# Side-chain substitutions in a minibinder against DNA-deoxyinosine glycosylase

The target was DNA-deoxyinosine glycosylase from Pseudomonadota.

Target sequence: MSPRHPSPPMLQGFPPEARGDARVLVLGSMPGRASLQAGAYYAHPRNLFWPFMGALLGAGPDLPYGRRLAQLADAGVALWDVLSRCERDGSLDSAIRDARANDFRGFFAAHRGIGTVLFNGAKAESSFQRLVLPTLPGPVPDRRRLPSTSPAHAARTAEDKLAQWRDAFSDAGISLR

Starting binder sequence: MTNDELFERLARRAREEPGPEEIDALMAEFIEVYRADLEGEPPTEEDIRELERLDPAEKRRVLLEFADIAARFR

Structure prediction before any mutation:
């Protein structure tokens, strides 16, 4: 007989991809299914993130993933997500339970050069404001929401989104190609 | 038929420059596949309403762009 039952499947986010001299942090909310399966940030074939990093920084989909990450790091760009884990029954977002944020207090203390956080979509921003901001003691980096690169936000054209991502990187002091 | 094949079929029909009523019908088909394809990261009701409010030329552009993102940034 089994005195305990297994918990619902736990979804685990990725560790940050950040070099110590990073200047900008790009935050999503939680990796999507394709990204979790691939073990790679923004892996869904219709996600615009890597096409945009190609256009802006030379870190595009034609490069191997490790080379893309290296080019982001060279440009001063770090990647992470707001949520470290959650329990999910089934595949619906409405079934997400027990969401927990990553430790941003420790992260910012270790990455003192980050002056700007760019939210990849509204969900990342709202999760950060609700779960992370109350835990932070001192001055918090400048924050800006960008249009999501997720294929779930298809009404706005890729050109309009790219223009906003370009302006945000430029305003944050990232050298563009 | 896979979701990718359905998206490609919708894009082929959109390339034929159909009239506004047919574009609306194609967008409705797109939305049904789109909700299912993105189950782990589903669009919100406002995202769907944004698609439904687009004019026919914008709807056609979405149908074409969604199927062929990689070609767009080559």
């Amino acid at each position: 007989m089994s005195p305990r039952h297994p918990s619902p499947p736990m979804l685990q986010g990725f560790p940050p991809e950040a070099r110590g001299d990073a200047r900008v942090l790009v935050l999503g909310s939680m990796p999507g299914r394709a990204s979790l399966q691939a073990g790679a940030y923004y892996a869904h074939p219709r996600n615009l993130f890597w096409p945009f990093m190609g256009a802006l920084l030379g870190a595009g989909p034609d490069l191997p993933y490790g080379r893309r990450l290296a080019q982001l790091a060279d440009a001063g760009v770090a990647l992470w997500d707001v949520l470290s884990r959650c329990e999910r029954d089934g595949s619906l977002d409405s079934a997400i339970r027990d969401a927990r944020a990553n430790d941003f207090r420790g992260f910012f203390a270790a990455h003192r050069g980050i002056g700007t956080v760019l939210f990849n979509g509204a969900k990342a921003e709202s999760s950060f404001q609700r779960l992370v901001l109350p835990t932070l003691p001192g001055p918090v980096p400048d924050r800006r929401r960008l249009p999501s690169t997720s294929p779930a936000h298809a009404a706005r054209t890729a050109e309009d989104k790219l223009a906003q991502w370009r302006d945000a990187f430029s305003d944050a002091g990232i050298s563009l190609r | 038929m896979t979701n990718d094949e359905l998206f490609e079929r919708l894009a082929r029909r959109a390339r034929e420059e159909p009239g506004p009523e047919e574009i609306d019908a194609l967008m409705a088909e797109f939305i049904e596949v789109y909700r299912a394809d993105l189950e782990g990261e589903p669009p919100t009701e406002e995202d769907i309403r944004e698609l439904e409010r687009l004019d026919p030329a914008e709807k056609r552009r979405v149908l074409l762009e969604f199927a062929d993102i990689a070609a767009r940034f080559r």

All structures and outcomes described here were computed from models of the interface, not measured.

1. When the binder's Pro42 was changed to Tyr, predicted recognition of the target continued essentially unaltered. This loop proline had only grazed target Asp93 and Ala152, and tyrosine merely brushed Ala152, so the larger ring apparently found little to hold. The starting sequence remained the working design.

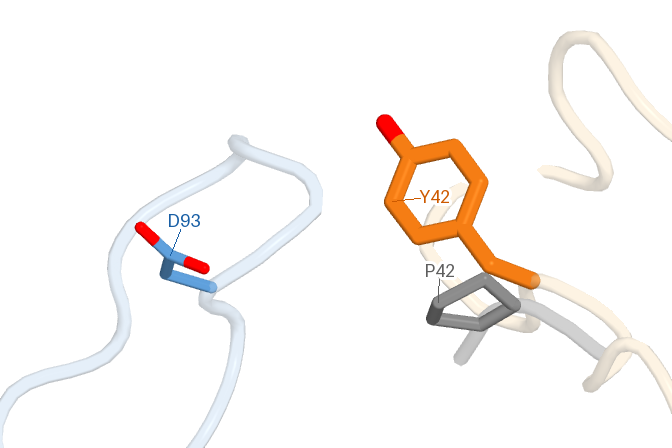
Pro42 to Tyr near target Asp93, with the old side chain gray, the new one orange and the target blue. Here and below, any dashes link polar atoms that lie close in one sampled model; only those that persist from model to model count as bonds in the text.

2. It seemed that Tyr34 to Trp left predicted affinity far lower. From helix 2, tyrosine had hydrogen-bonded to the target backbone from Pro151 through Ala154 and rested against Pro151, Ala152 and Ala154. The candidate could not be placed reliably and was dropped; perhaps the indole was too bulky for this loop.

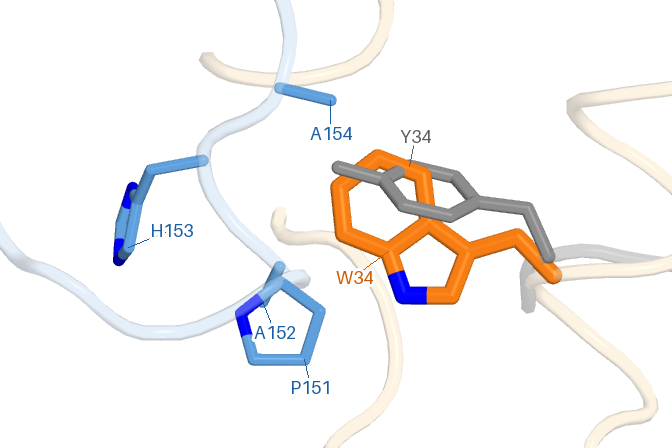
Tyr34 to Trp, laid onto the earlier pose, with target Pro151 through Ala154.

3. For Tyr34 to Phe, Ile69 to Thr and Ala70 to Leu together, modelled binding moved in neither direction. Phenylalanine kept the ring's packing but lost its hydrogen bonds. In helix 4, Thr69 still met target Leu48, while Leu70 newly reached target Pro45. Either the hydrogen bonds were dispensable or the other substitutions compensated. None was retained.

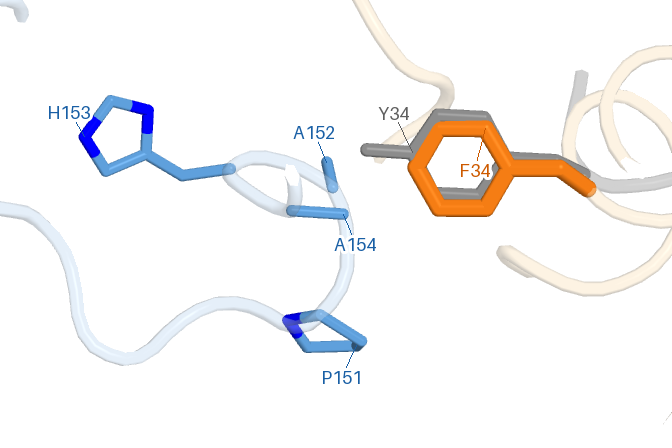
Tyr34 to Phe beside target Pro151 through Ala154.

4. In the Asp37 to Glu candidate, predicted recognition was better. Aspartate, in helix 2, had scarcely reached target His44 and Arg46, whereas glutamate formed a salt bridge with Arg46. The extra methylene probably brought the charge within range. Although helix 4 lost some contacts and gained elsewhere, this became the working design.

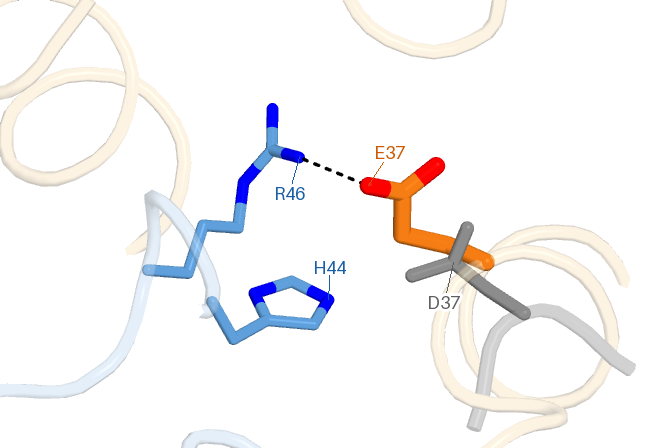
Asp37 to Glu with target His44 and Arg46.

5. When Phe66 was changed to Met, computed recognition deteriorated. The helix 4 ring had lain against target Arg46, Pro151 and Ala154, of which methionine kept only Pro151. A narrow, flexible chain presumably covered this surface less well than a broad ring, and Phe66 stayed.

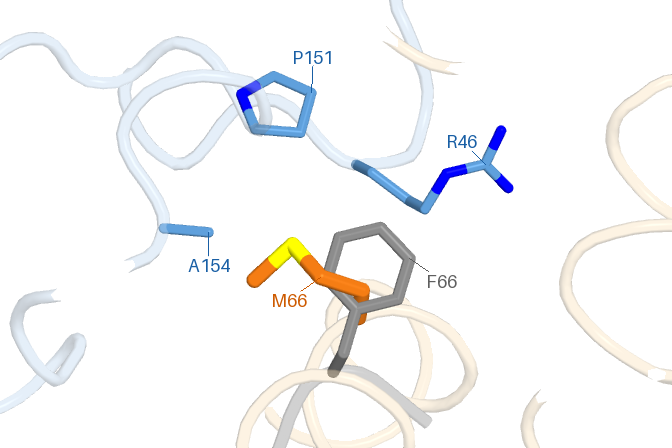
Phe66 to Met with target Arg46, Pro151 and Ala154.

6. Asp4 to Glu, Tyr34 to Lys and Glu39 to Asp appeared to leave predicted affinity lower. Position 4, in helix 1, lost its salt bridge to target Arg46, and loop position 39 lost a backbone hydrogen bond to target Ser91. Lys34 still bonded to the backbone of target Pro151 but lacked the ring's packing. Any of these losses could have mattered, and the set was discarded.

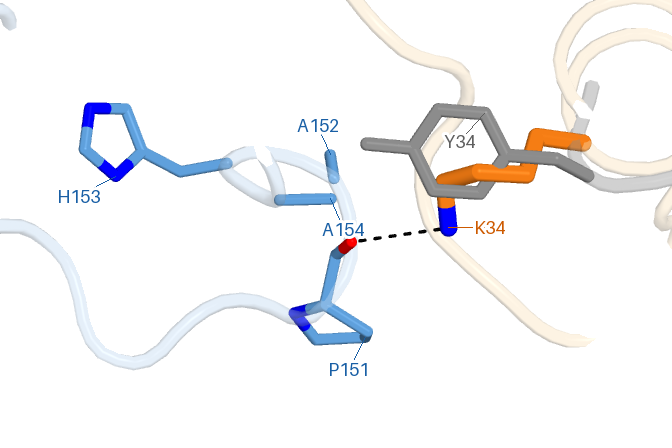
Tyr34 to Lys beside target Pro151 through Ala154.

7. For Gly40 to His, Glu65 to Thr and Arg74 to Met, the direction of modelled binding was steeply downward. Loop residue Gly40 had skimmed target Arg33 and Ser91, Glu65 in helix 4 had leaned on target Thr157, and terminal Arg74 had no lasting partner. No dependable arrangement of the complex emerged, so the candidate was set aside with the cause unresolved.

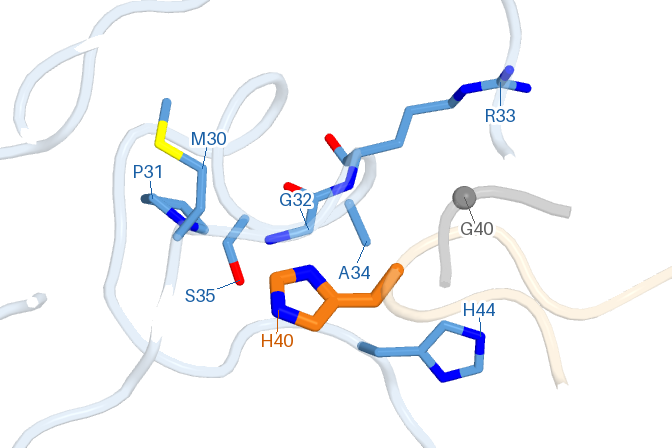
Gly40 to His, laid onto the earlier pose, with target Met30 through Ser35 and His44.

8. In the Leu51 to Phe candidate, predicted recognition was poorer. Both side chains, projecting from helix 3, touched target Ala154 and Ala155, so the contacts did not explain the decline. A rigid ring may have fitted less comfortably against these small residues. Leucine was kept.

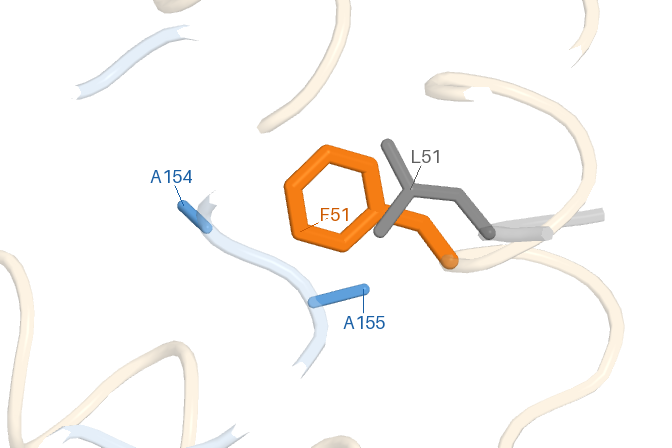
Leu51 to Phe with target Ala154 and Ala155.

9. Once Arg61 was changed to Gln, modelled recognition declined. Glutamine, in helix 4, settled against target Thr157, which arginine had only brushed. Elsewhere, however, binder Pro42 parted from target Leu92 and binder Phe66 from target Pro151. Those losses possibly outweighed the local gain, and Arg61 remained.

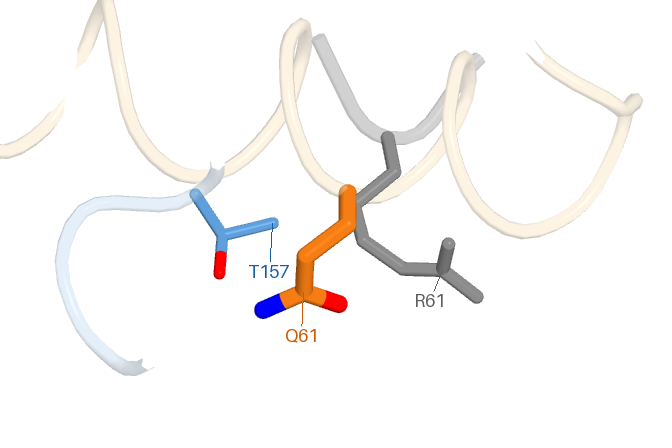
Arg61 to Gln beside target Thr157.

10. It seemed that Phe7 to Ile, Glu37 to Arg and Arg74 to Ser left computed affinity far lower. Phe7, in helix 1, and Glu37 had both engaged target Arg46, while Arg74 had no steady contact. The candidate's placement was uncertain, and it was rejected. Repulsion between the new Arg37 and target Arg46 was a plausible cause, though it was not tested alone.

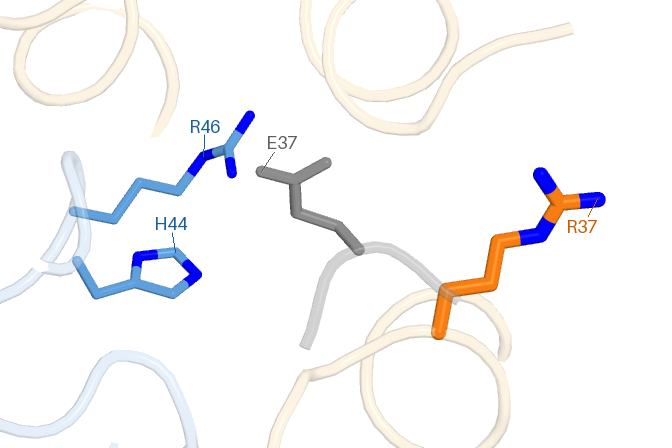
Glu37 to Arg with target His44 and Arg46.

11. For Asp47 to Leu, the direction of predicted binding was upward. This helix 3 position traded a hydrogen bond to target His153 for packing against Ala152 and His153, and binder Arg72 and Phe73 recovered contacts lost in candidate 4. Burying a carboxylate means stripping away its water, so a nonpolar group may have suited the site better. The working design now carried Glu37 and Leu47.

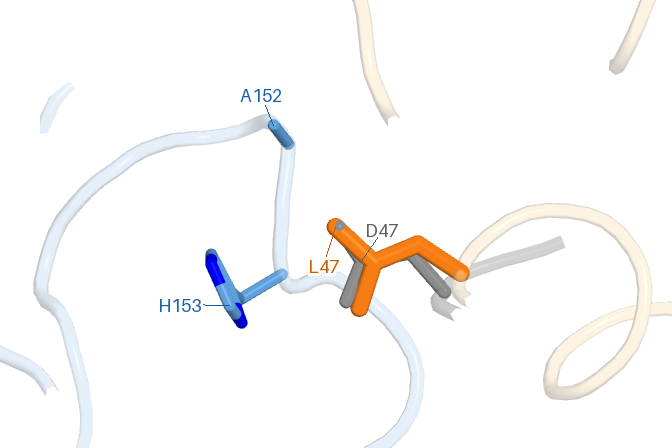
Asp47 to Leu with target Ala152 and His153.

12. In the Phe73 to Asn candidate, modelled recognition was much poorer. Near the end of helix 4, phenylalanine had covered a hydrophobic patch of target Pro51, Phe52, Ala158 and Leu162. No trustworthy binding geometry was found without it, suggesting that this design relied on the ring as an anchor. The working design was unchanged.

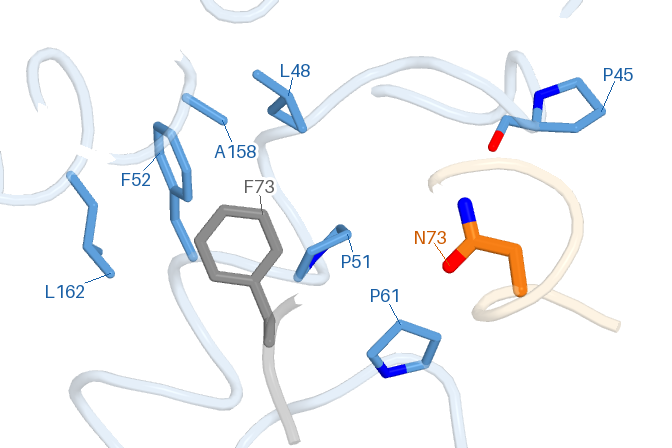
Phe73 to Asn, laid onto the earlier pose, with target residues including Pro51, Phe52, Ala158 and Leu162.

13. When Asn3 was changed to Pro, predicted recognition deteriorated sharply. Neither residue made lasting contact with the target, and the separation of binder Glu37 from target His44 hardly explained so large an effect. Proline might have disturbed the start of helix 1, next to Asp4. It was not adopted.

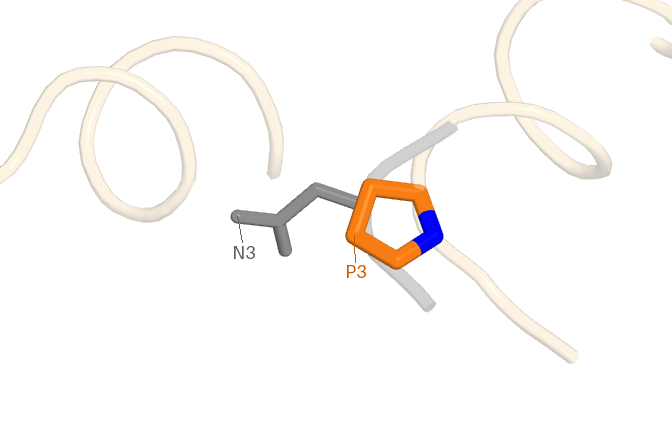
Asn3 to Pro, with no target residue near enough to be drawn.

14. Pro43 to Leu appeared to leave computed affinity far lower. Either loop residue lay against target Ala152, but binder Tyr34 lost its packing with target Ala154, and binder Glu41 took over from Leu38 against target His44. Removing proline's constraint may have shifted the neighbouring residues unfavourably in this sequence. The candidate was not carried forward.

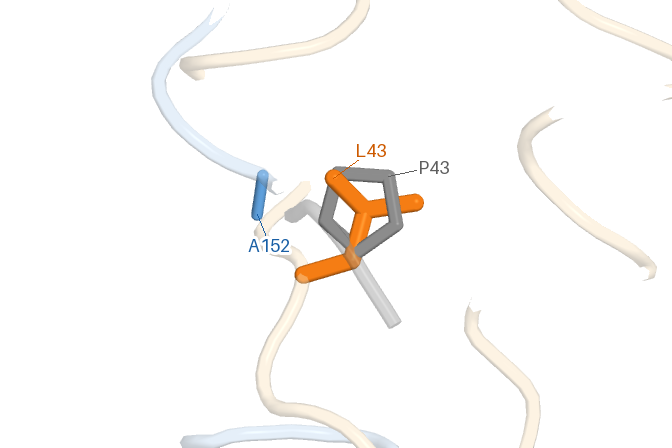
Pro43 to Leu beside target Ala152.

15. For Pro42 to Gly, Phe66 to Met and Phe73 to Asn, modelled binding went steeply downward. Asn73 exchanged most of the hydrophobic patch for hydrogen bonds to the backbone of target Pro45 and Asn47. Gly42 made only glancing contact, while binder Gly40 and Glu41 bonded to the backbone of target Arg33. However, Met66 left target Arg46 and Pro151 for Ala154, and binder Tyr34 lost its hold on target Ala152 and Ala154. These losses may have dominated, and the working design stood.

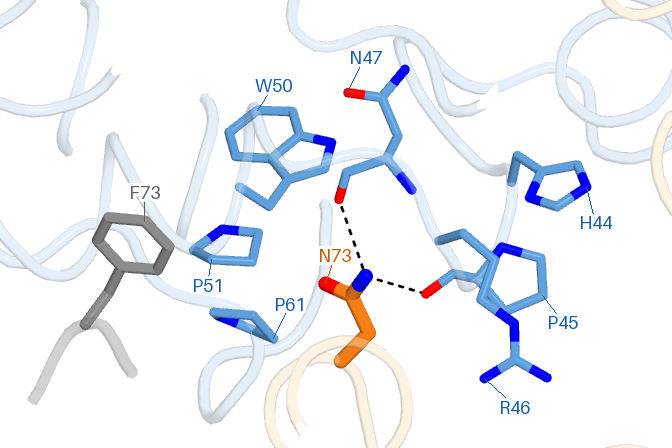
Phe73 to Asn, with the old binder laid onto the new pose, near target residues including Pro45, Asn47 and Pro51.

16. In the candidate combining Pro42 to Gly, Pro43 to Leu and Phe73 to Asn, predicted recognition was far better. Asn73 gave up the hydrophobic patch and bonded to the backbone of target Pro45. Leu43 maintained packing with target Ala152, which Gly42 only grazed. Binder Gly40 and Glu41 again bonded to the backbone of target Arg33, and binder Glu37 gained a hydrogen bond to target His44. Leu43 and Asn73 had each been very unfavourable alone, so the benefit seemed to depend on the combination, perhaps through a more flexible loop settling while Phe66 stayed in place. All three substitutions were kept.

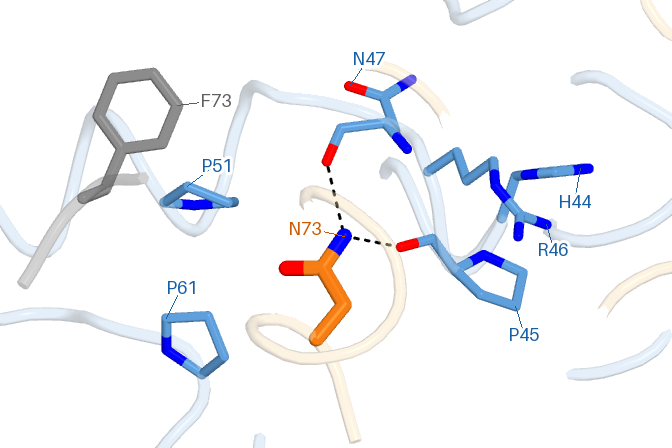
Phe73 to Asn, with the old binder laid onto the new pose, near target His44 through Asn47, Pro51 and Pro61.

Candidate 16 was the best design overall, with a confidently modelled interface and far better predicted binding than the start. It carried Asp37 to Glu, Pro42 to Gly, Pro43 to Leu, Asp47 to Leu and Phe73 to Asn.

Final binder sequence: MTNDELFERLARRAREEPGPEEIDALMAEFIEVYRAELEGEGLTEELIRELERLDPAEKRRVLLEFADIAARNR

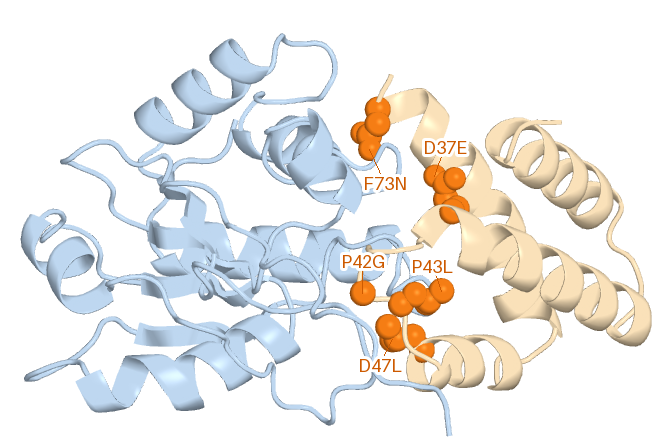
The whole final complex, with the target pale blue, the binder pale orange and the side chains that differ from the start as orange spheres.

The predictions favoured a binder that surrounded target Arg46 with acidic and aromatic groups. Binder Asp4 and the longer acid Glu37 supplied salt bridges, while Phe7 and Phe66 supplied packing. Along the target loop from Pro151 to Ala155, they favoured closely fitted, largely nonpolar side chains: a ring the size of tyrosine or phenylalanine at binder position 34, leucines at 47 and 51, and phenylalanine at 66. They also favoured Gly42, Leu43 and Asn73 as a set, accompanied by hydrogen bonds to the target backbone at Arg33 and Pro45.

The binder substitutions to avoid, by these predictions, were bulkier rings at 34 or 51, methionine at 66, glutamine at 61 and proline at 3. Positive charge at 34 or 37 was also suspect, although it was seen only alongside other changes. Leu43 or Asn73 introduced alone was strongly disfavoured, so the preferred side chain at those positions depended on the rest of the binder.